# Mutating a minibinder against an AraC family regulator

The target was a bacterial transcriptional regulator of the AraC family.

Target sequence: MGHSEDELWQAVINCDERLDGEFFYGVKTVGVYCRPSCKSRTPLRKNVHYFKTRPEAEKAGFRPCKRCRPDLFDYDPMLKIASQTKALIDDYYRERERLKEEMKHLGVSANHLSVIFKRHYGVPPKDYLNQKRIESAKKLLAETALPIIEIAEDIGFDSLSAFYGFFRRQTGTTPNSYRREHRTAKKATEEHVS

Starting binder sequence: YSSLERDMAWYERVKARRAEEMRGSGALRQLEPLMGAYDRAVAAAKSRAERRASVRRQNRKLDRFVARYRRAQRRARGGSDDEEEEDDF

Co-folded model of the target and the binder:
Amino acid sequence: MGHSEDELWQAVINCDERLDGEFFYGVKTVGVYCRPSCKSRTPLRKNVHYFKTRPEAEKAGFRPCKRCRPDLFDYDPMLKIASQTKALIDDYYRERERLKEEMKHLGVSANHLSVIFKRHYGVPPKDYLNQKRIESAKKLLAETALPIIEIAEDIGFDSLSAFYGFFRRQTGTTPNSYRREHRTAKKATEEHVS
Amino acid sequence: YSSLERDMAWYERVKARRAEEMRGSGALRQLEPLMGAYDRAVAAAKSRAERRASVRRQNRKLDRFVARYRRAQRRARGGSDDEEEEDDF
């Protein structure tokens, strides 16, 4: 295990799927072992033992948890990287600098990541990121009166010019035209809340 | 993937790195209100969930500031910093 015990415990309490396949934990009061992403009730820290492998947990007398089925877990490093990338984009698509840093720590070239991610999710990570951004922009344009520059900033653009180019590439129209066509009376009460 | 501890650690890394990089510049005067707002929002939270949401909102504001600062630094160096497409990895 390349992690401190505090780091392993944080993975357990956060149900951190990024560490699936790196360790398993046994809950001695129940006698089962789990993968880090297990959604079962969080155990008391004092009742937890850590194992690098399934055979180690089983030799220690722990049985596989029926909920997370660590015995059926087919760890795939490439699937793990793909799921981690998606989670990073889901969490940080508005935070350009944070996302850049977190993606760098995955340790995979941009080209290799694109192949892995597209194989699993059907699109490259850049396209997935742009989908998240455009969905958020469309929602803000339709449902709020926020100035266009504030919308651009909210989804991670540092210039209005970049946002307009992005929006036109993704939708074929301008943010103002999109707002005009989609900001109808259908949400009149929401427009008064702005 | 994110956690309260990881998001707060990100804030501390940005704070330390930006204060060092921005030493003696007007950017520190702009950063300090953002750090103050962060610290107040964290202190005001009444639950872990509330604190996590506050940290996430404040980290977004901080991220936008860092992005603008880095763009301004690139422009000050005289480079071709019209790289609006740098938003891709």
């Amino acid at each position: 295990m390349g992690h401190s015990e505090d780091e392993l415990w944080q993975a357990v309490i956060n149900c951190d799927e990024r560490l699936d396949g790196e360790f398993f934990y046994g809950v001695k009061t129940v006698g089962v072992y789990c993968r880090p992403s297990c959604k079962s009730r969080t155990p008391l820290r004092k009742n937890v033992h850590y194992f690098k492998t399934r055979p180690e947990a089983e030799k220690a007398g722990f049985r596989p948890c029926k909920r997370c089925r660590p015995d059926l877990f087919d760890y795939d490093p490439m699937l793990k990287i793909a799921s981690q990338t998606k989670a990073l984009i889901d969490d940080y698509y508005r935070e350009r600098e944070r996302l850049k840093e977190e993606m760098k720590h995955l340790g995979v070239s941009a080209n290799h990541l694109s192949v892995i991610f597209k194989r699993h999710y059907g699109v490259p990570p850049k396209d997935y990121l742009n989908q998240k951004r455009i969905e958020s922009a469309k929602k803000l344009l339709a449902e709020t009166a926020l100035p266009i520059i504030e919308i651009a900033e909210d989804i991670g653009f540092d210039s209005l010019s970049a946002f307009y180019g992005f929006f036109r590439r993704q939708t074929g129209t301008t943010p103002n035209s999109y707002r005009r066509e989609h900001r109808t009376a259908k949400k009149a009460t929401e427009e008064h809340v702005s | 993937y994110s956690s309260l501890e990881r998001d707060m650690a990100w804030y501390e890394r940005v704070k330390a790195r930006r204060a060092e990089e921005m030493r003696g510049s007007g950017a520190l005067r702009q950063l300090e209100p953002l750090m103050g707002a962060y610290d107040r929002a964290v202190a005001a939270a009444k639950s872990r969930a509330e604190r996590r949401a506050s940290v996430r909102r404040q980290n977004r504001k901080l991220d936008r500031f860092v992005a603008r600062y880095r763009r301004a630094q690139r422009r000050a160096r005289g480079g071709s910093d019209d790289e609006e497409e740098e938003d891709d990895f």

Every structure and binding outcome described here was predicted by computer, and none was measured in an experiment.

1. The candidate with E to D at position 85 was predicted to bind about as well as the starting binder, which remained the working design. This loop residue had no steady contact, and the shorter D85 only grazed target R96, so probably little was at stake.

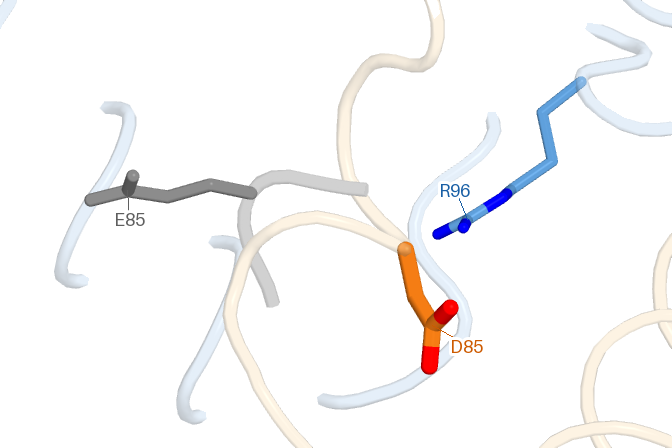
E to D at position 85 near target R96, with the old binder overlaid on the new pose, the old side chain gray, the new one orange and the target blue. In every panel, a dashed line is a polar contact in that particular model; the text goes by what most predictions agree on, which may be fewer bonds.

2. With R to E at position 6, the binder was expected to bind less tightly. In helix 1, R6 had sat near the like charge of target R18, whereas E6 brushed target R98. The pose shifted and binder R13 lost its salt bridge to target E101, changes that may have outweighed the relief from repulsion and the new contacts elsewhere.

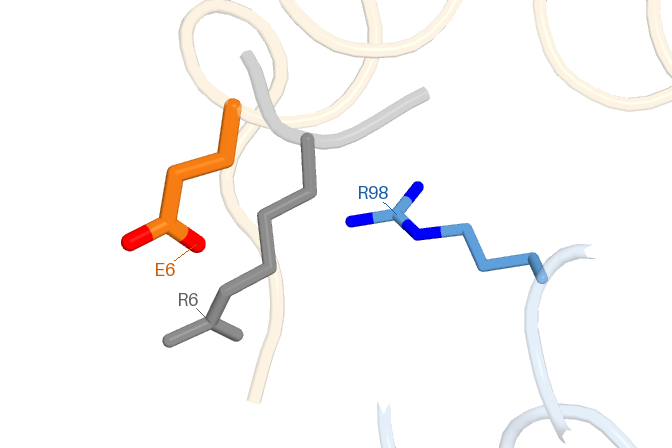
R to E at position 6 near target R98, with the old binder overlaid on the new pose.

3. For R to M at position 56 with R to Y at position 64, the prediction was a decline in affinity. Both lay in helix 3. Y64 extended its packing from target E153 to F157, D158 and S159. M56 merely rested against target E95, giving up a salt bridge to it and a hydrogen bond to the target D91 backbone. The pose also moved, and neither mutation could be blamed alone.

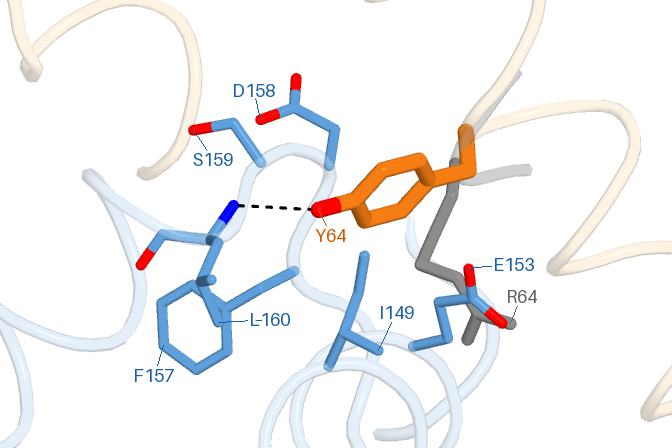
R to Y at position 64 near target E153, F157, D158 and S159, with the old binder overlaid on the new pose.

4. A to K at position 67, compared with the working design, was predicted to reduce affinity. The small A67 in helix 3 had fitted against target E97. K67 kept that contact and reached target D158, but its positive charge approached target R96 and R133, a likely source of repulsion.

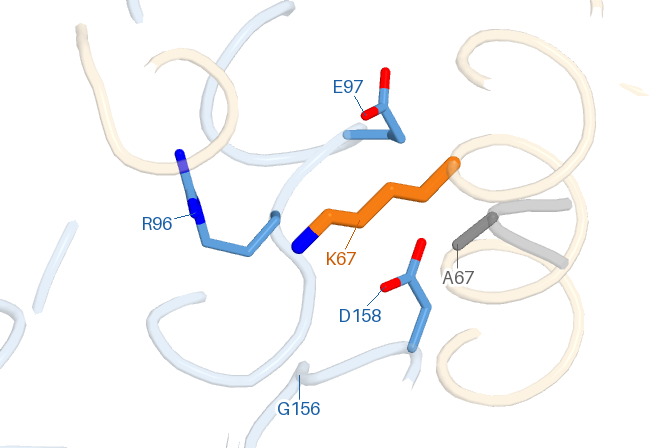
A to K at position 67 beside target R96, E97 and D158.

5. D to K at position 39 with D to F at position 63 was computed to be very unfavorable for binding, and no reliable complex emerged. D39 in helix 2 had made no steady contact, while D63 in helix 3 had hydrogen-bonded to the backbone of target R96, E97 and R98. A phenyl ring cannot make those bonds, a plausible cause that this pair did not isolate.

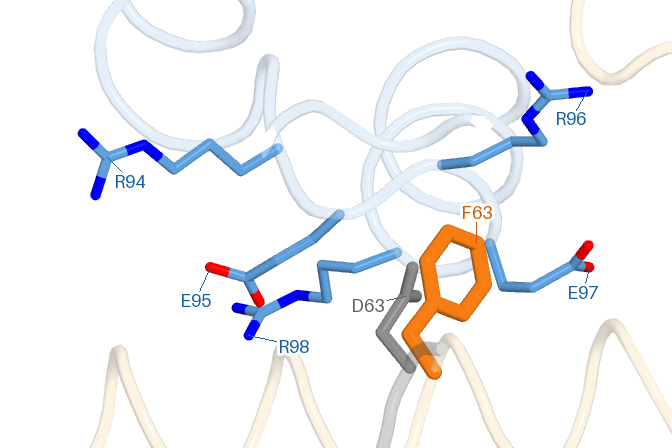
D to F at position 63, overlaid on the earlier pose beside target R96, E97 and R98.

6. The candidate with R to H at position 60 was predicted to be a far weaker binder. R60 in helix 3 had lain against target R94 and E95, despite sharing the charge of R94. Histidine may have been too small to cover that surface, but the candidate could not be placed reliably enough to tell.

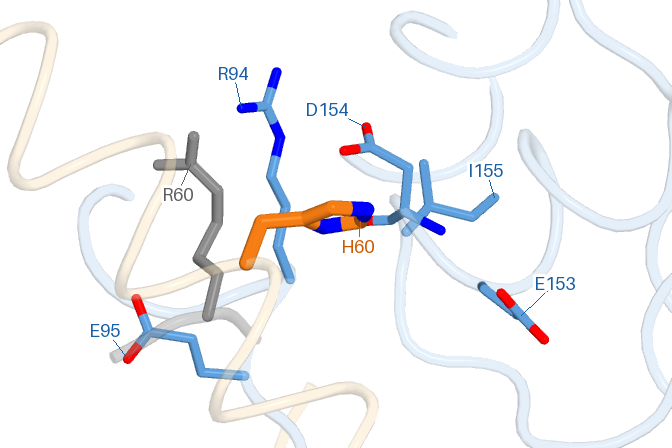
R to H at position 60, overlaid on the earlier pose beside target R94, E95 and D154.

7. With R to Y at position 18 and G to A at position 36, the binder was expected to bind more tightly, and it became the working design. Neither position, in helices 1 and 2 respectively, steadily touched the target before or after. Binder R64 gained a hydrogen bond to the target E153 backbone while salt bridges elsewhere disappeared, so the contacts gave no clear explanation. Alanine favors helices more than glycine does and might have steadied the fold.

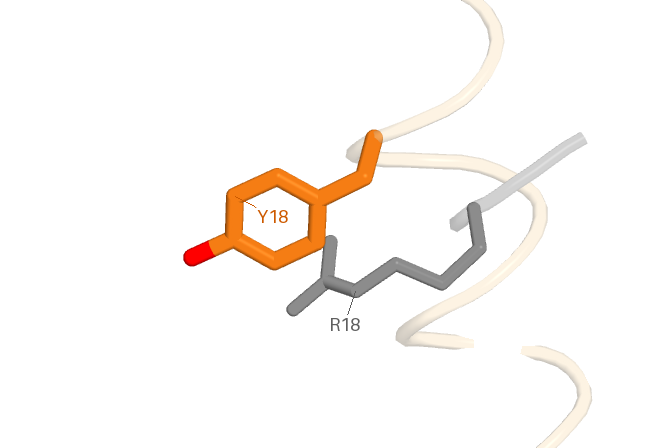
R to Y at position 18, with no target residue near enough to draw.

8. For R to H at position 17 with R to K at position 60, predicted affinity fell steeply. Position 17 in helix 1 had no steady contact either way. K60 kept the contacts of R60, which by now included a salt bridge to target D154. Such similar contacts did not explain the large loss.

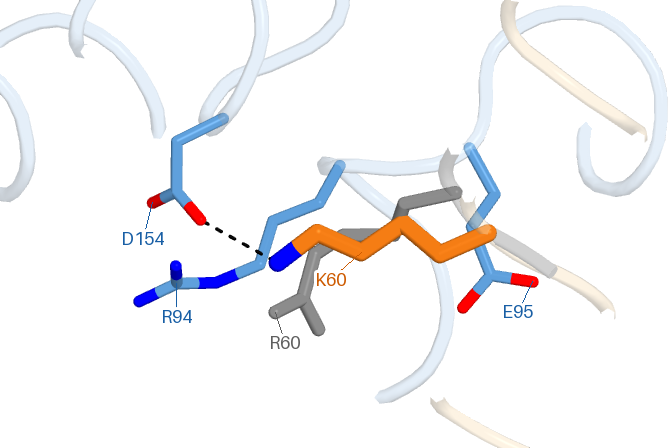
R to K at position 60 beside target R94, E95 and D154.

9. R to Y at position 71 was predicted to enhance affinity and was carried forward. In the working design, R71 in helix 3 had formed a salt bridge with target D158, whereas Y71 made no steady contact. The contacts left the gain unexplained, but this salt bridge was apparently dispensable.

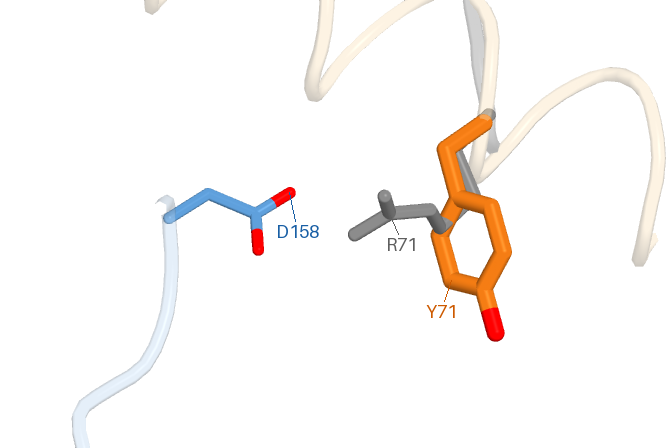
R to Y at position 71 near target D158.

10. R to W at position 60 was modelled as favorable for binding and joined the working design. W60 kept the packing against target R94 and E95. It replaced the salt bridge to target D154 with packing and a hydrogen bond to that residue's backbone, and binder Y1 gained a hydrogen bond to target Q84. Removing a positive charge beside target R94 may have helped, but the earlier histidine result suggested that the larger ring mattered too.

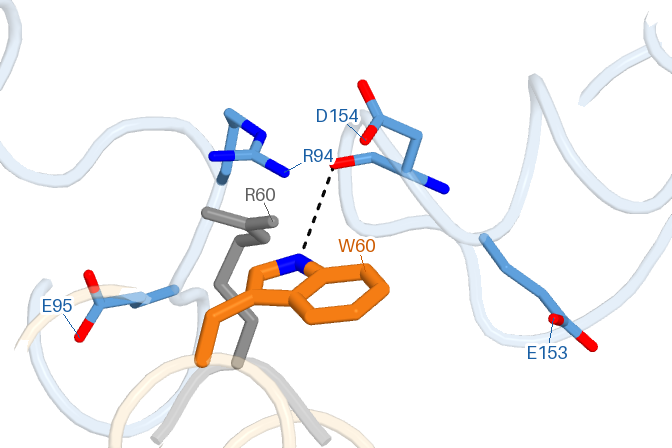
R to W at position 60 beside target R94, E95, E153 and D154.

11. The candidate with W to Y at position 10 was predicted to be a weaker binder than the working design. From helix 1, both rings lay against target R98 and E101. The smaller tyrosine probably covered those long side chains less fully, and new salt bridges elsewhere did not compensate.

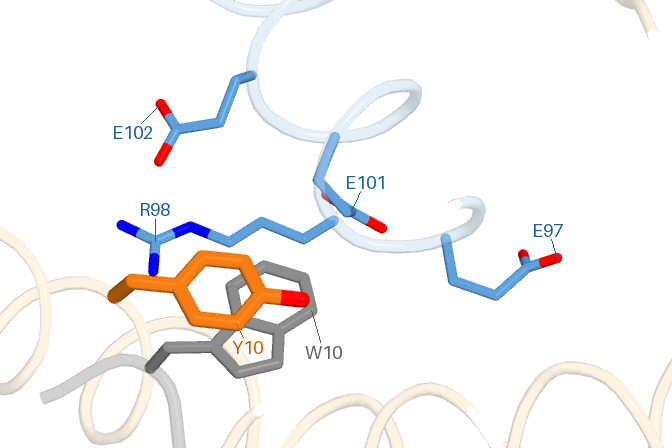
W to Y at position 10 beside target R98 and E101.

12. With V to N at position 66, the binder was expected to bind far less tightly. V66 in helix 3 had only skimmed target E97, and N66 hydrogen-bonded to it. Binder R17 and Y18 also engaged that residue, but binder Y1 and S2 lost their backbone hydrogen bonds to target D91. The new polar contacts may have come at the expense of the binder's N-terminal grip.

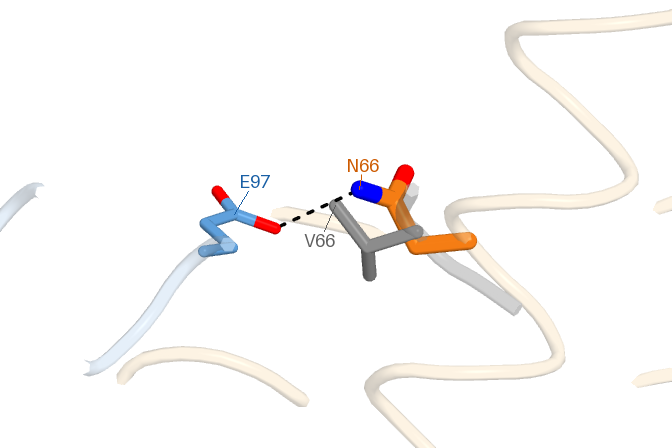
V to N at position 66 beside target E97.

13. For R to V at position 64, computed affinity declined. R64 had by now formed hydrogen bonds to the backbone of target G156 and F157 and a salt bridge with target D158. The short, nonpolar V64 hardly reached target E153, so losing those bonds was the likely cost.

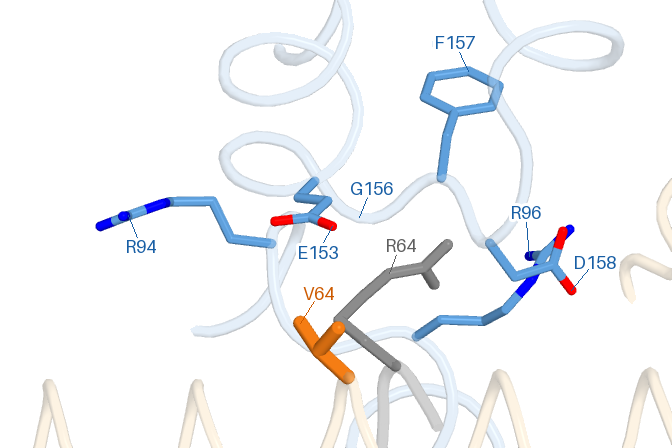
R to V at position 64 near target E153, G156, F157 and D158.

14. D to N at position 63 was predicted to reduce affinity sharply. N63 hydrogen-bonded to target E95 but lost the bonds to the backbone of target R96, E97 and R98, and binder Y1 lost hydrogen bonds too. A carboxylate probably suited that run of backbone NH groups much better than a neutral amide of similar size.

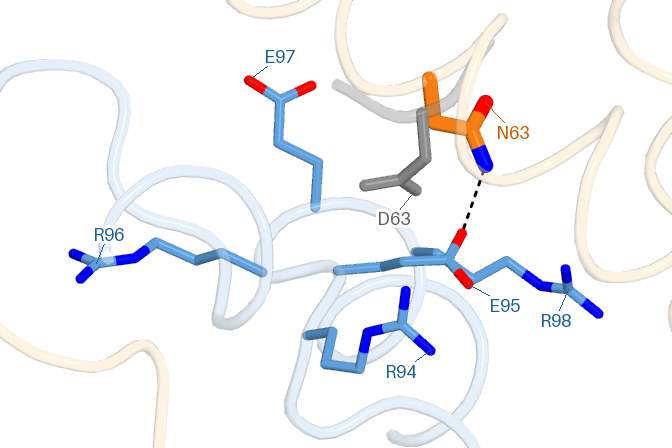
D to N at position 63 beside target E95, R96, E97 and R98.

15. A to K at position 67 with D to E at position 87 was predicted to be highly unfavorable for binding. A67 had rested on target E97, and D87 in the tail had lightly touched target R96 and K126. K67 had already fared poorly alone, but without a trustworthy pose the larger loss remained unexplained.

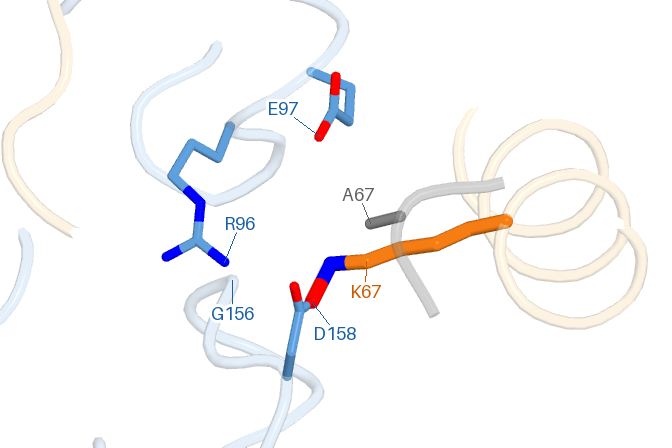
A to K at position 67 with target R96, E97, G156 and D158.

16. The candidate with D to Y at position 7 and R to Y at position 56 was modelled as a far weaker binder, with no dependable pose. D7 in helix 1 had hydrogen-bonded to target Y92 and paired with target R98, while R56 had paired with target E95. Neutral tyrosines could replace neither salt bridge, and either loss may have contributed.

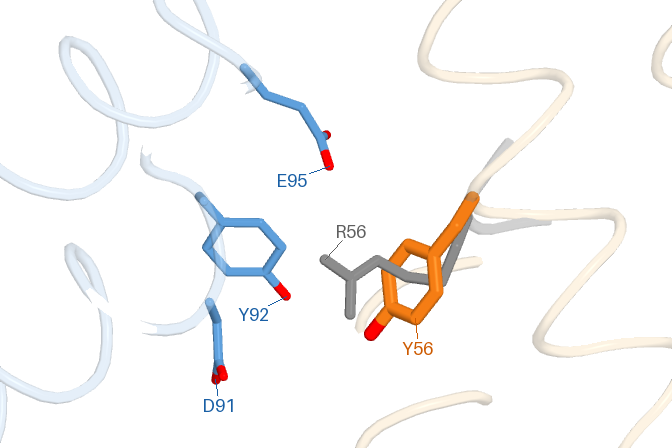
R to Y at position 56, overlaid on the earlier pose beside target D91, Y92 and E95.

17. With R to H at position 17 and E to Y at position 83, the binder was expected to bind much less tightly. R17 had by now formed a salt bridge with target E101, which H17 lacked, and loop position 83 made no steady contact either way. Binder Y1 and S2 also lost their hydrogen bonds to target D91. Both candidates containing H17 fared badly, though it was never tried alone.

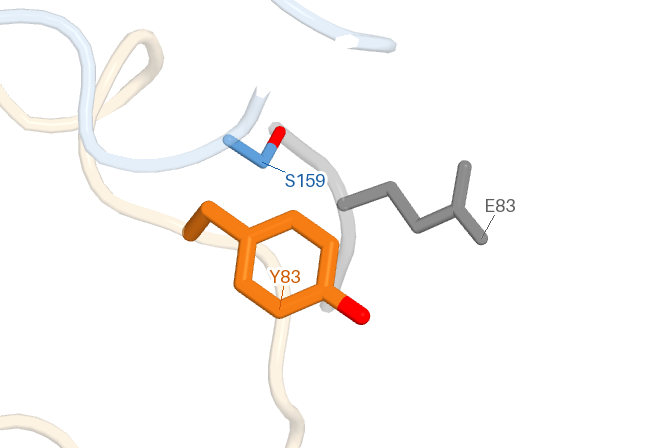
E to Y at position 83 near target S159, with the old binder overlaid on the new pose.

The best design was candidate 10, predicted to bind far better than the start. It carried R to Y at position 18, G to A at position 36, R to W at position 60 and R to Y at position 71.

Final binder sequence: YSSLERDMAWYERVKARYAEEMRGSGALRQLEPLMAAYDRAVAAAKSRAERRASVRRQNWKLDRFVARYRYAQRRARGGSDDEEEEDDF

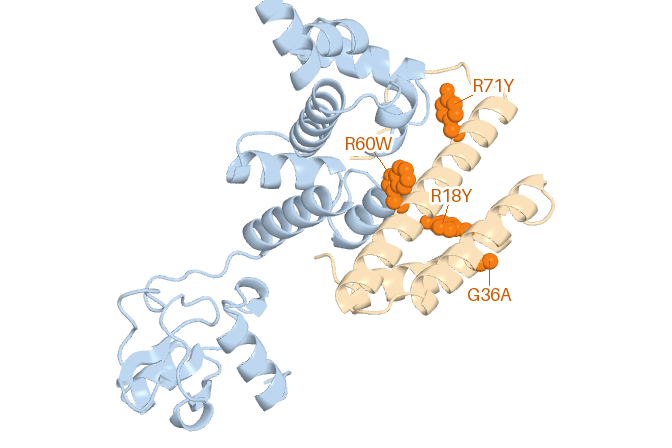
The whole final complex, with the target pale blue, the binder pale orange and side chains that differ from the start as orange spheres.

The predictions favored a binder whose helix 3 lay across target residues 94 to 98 and 154 to 158. They preferred a large aromatic ring at binder position 60, aspartate at 63 to bond with the target backbone, and arginine at 64 to reach target G156 to D158. Beside target E97, they preferred the compact, nonpolar binder residues V66 and A67. Tyrosine was favored at 71, where it lay against target D158 in the final model, and binder Y18 and A36 were favored as a pair without steady target contacts.

Around this core, binder W10 covered target R98 and E101, and binder D7, R17, R56 and R70 supplied salt bridges. At the chain ends, binder Y1 and S2 held target D91, and binder F89 sat against target I89, L99, M103, P125 and L129, though these end residues were never mutated. The predictions argued against smaller rings at 10 or 60, a neutral residue at 63, valine at 64, lysine at 67, and new polar contacts gained while the N-terminal hydrogen bonds were lost.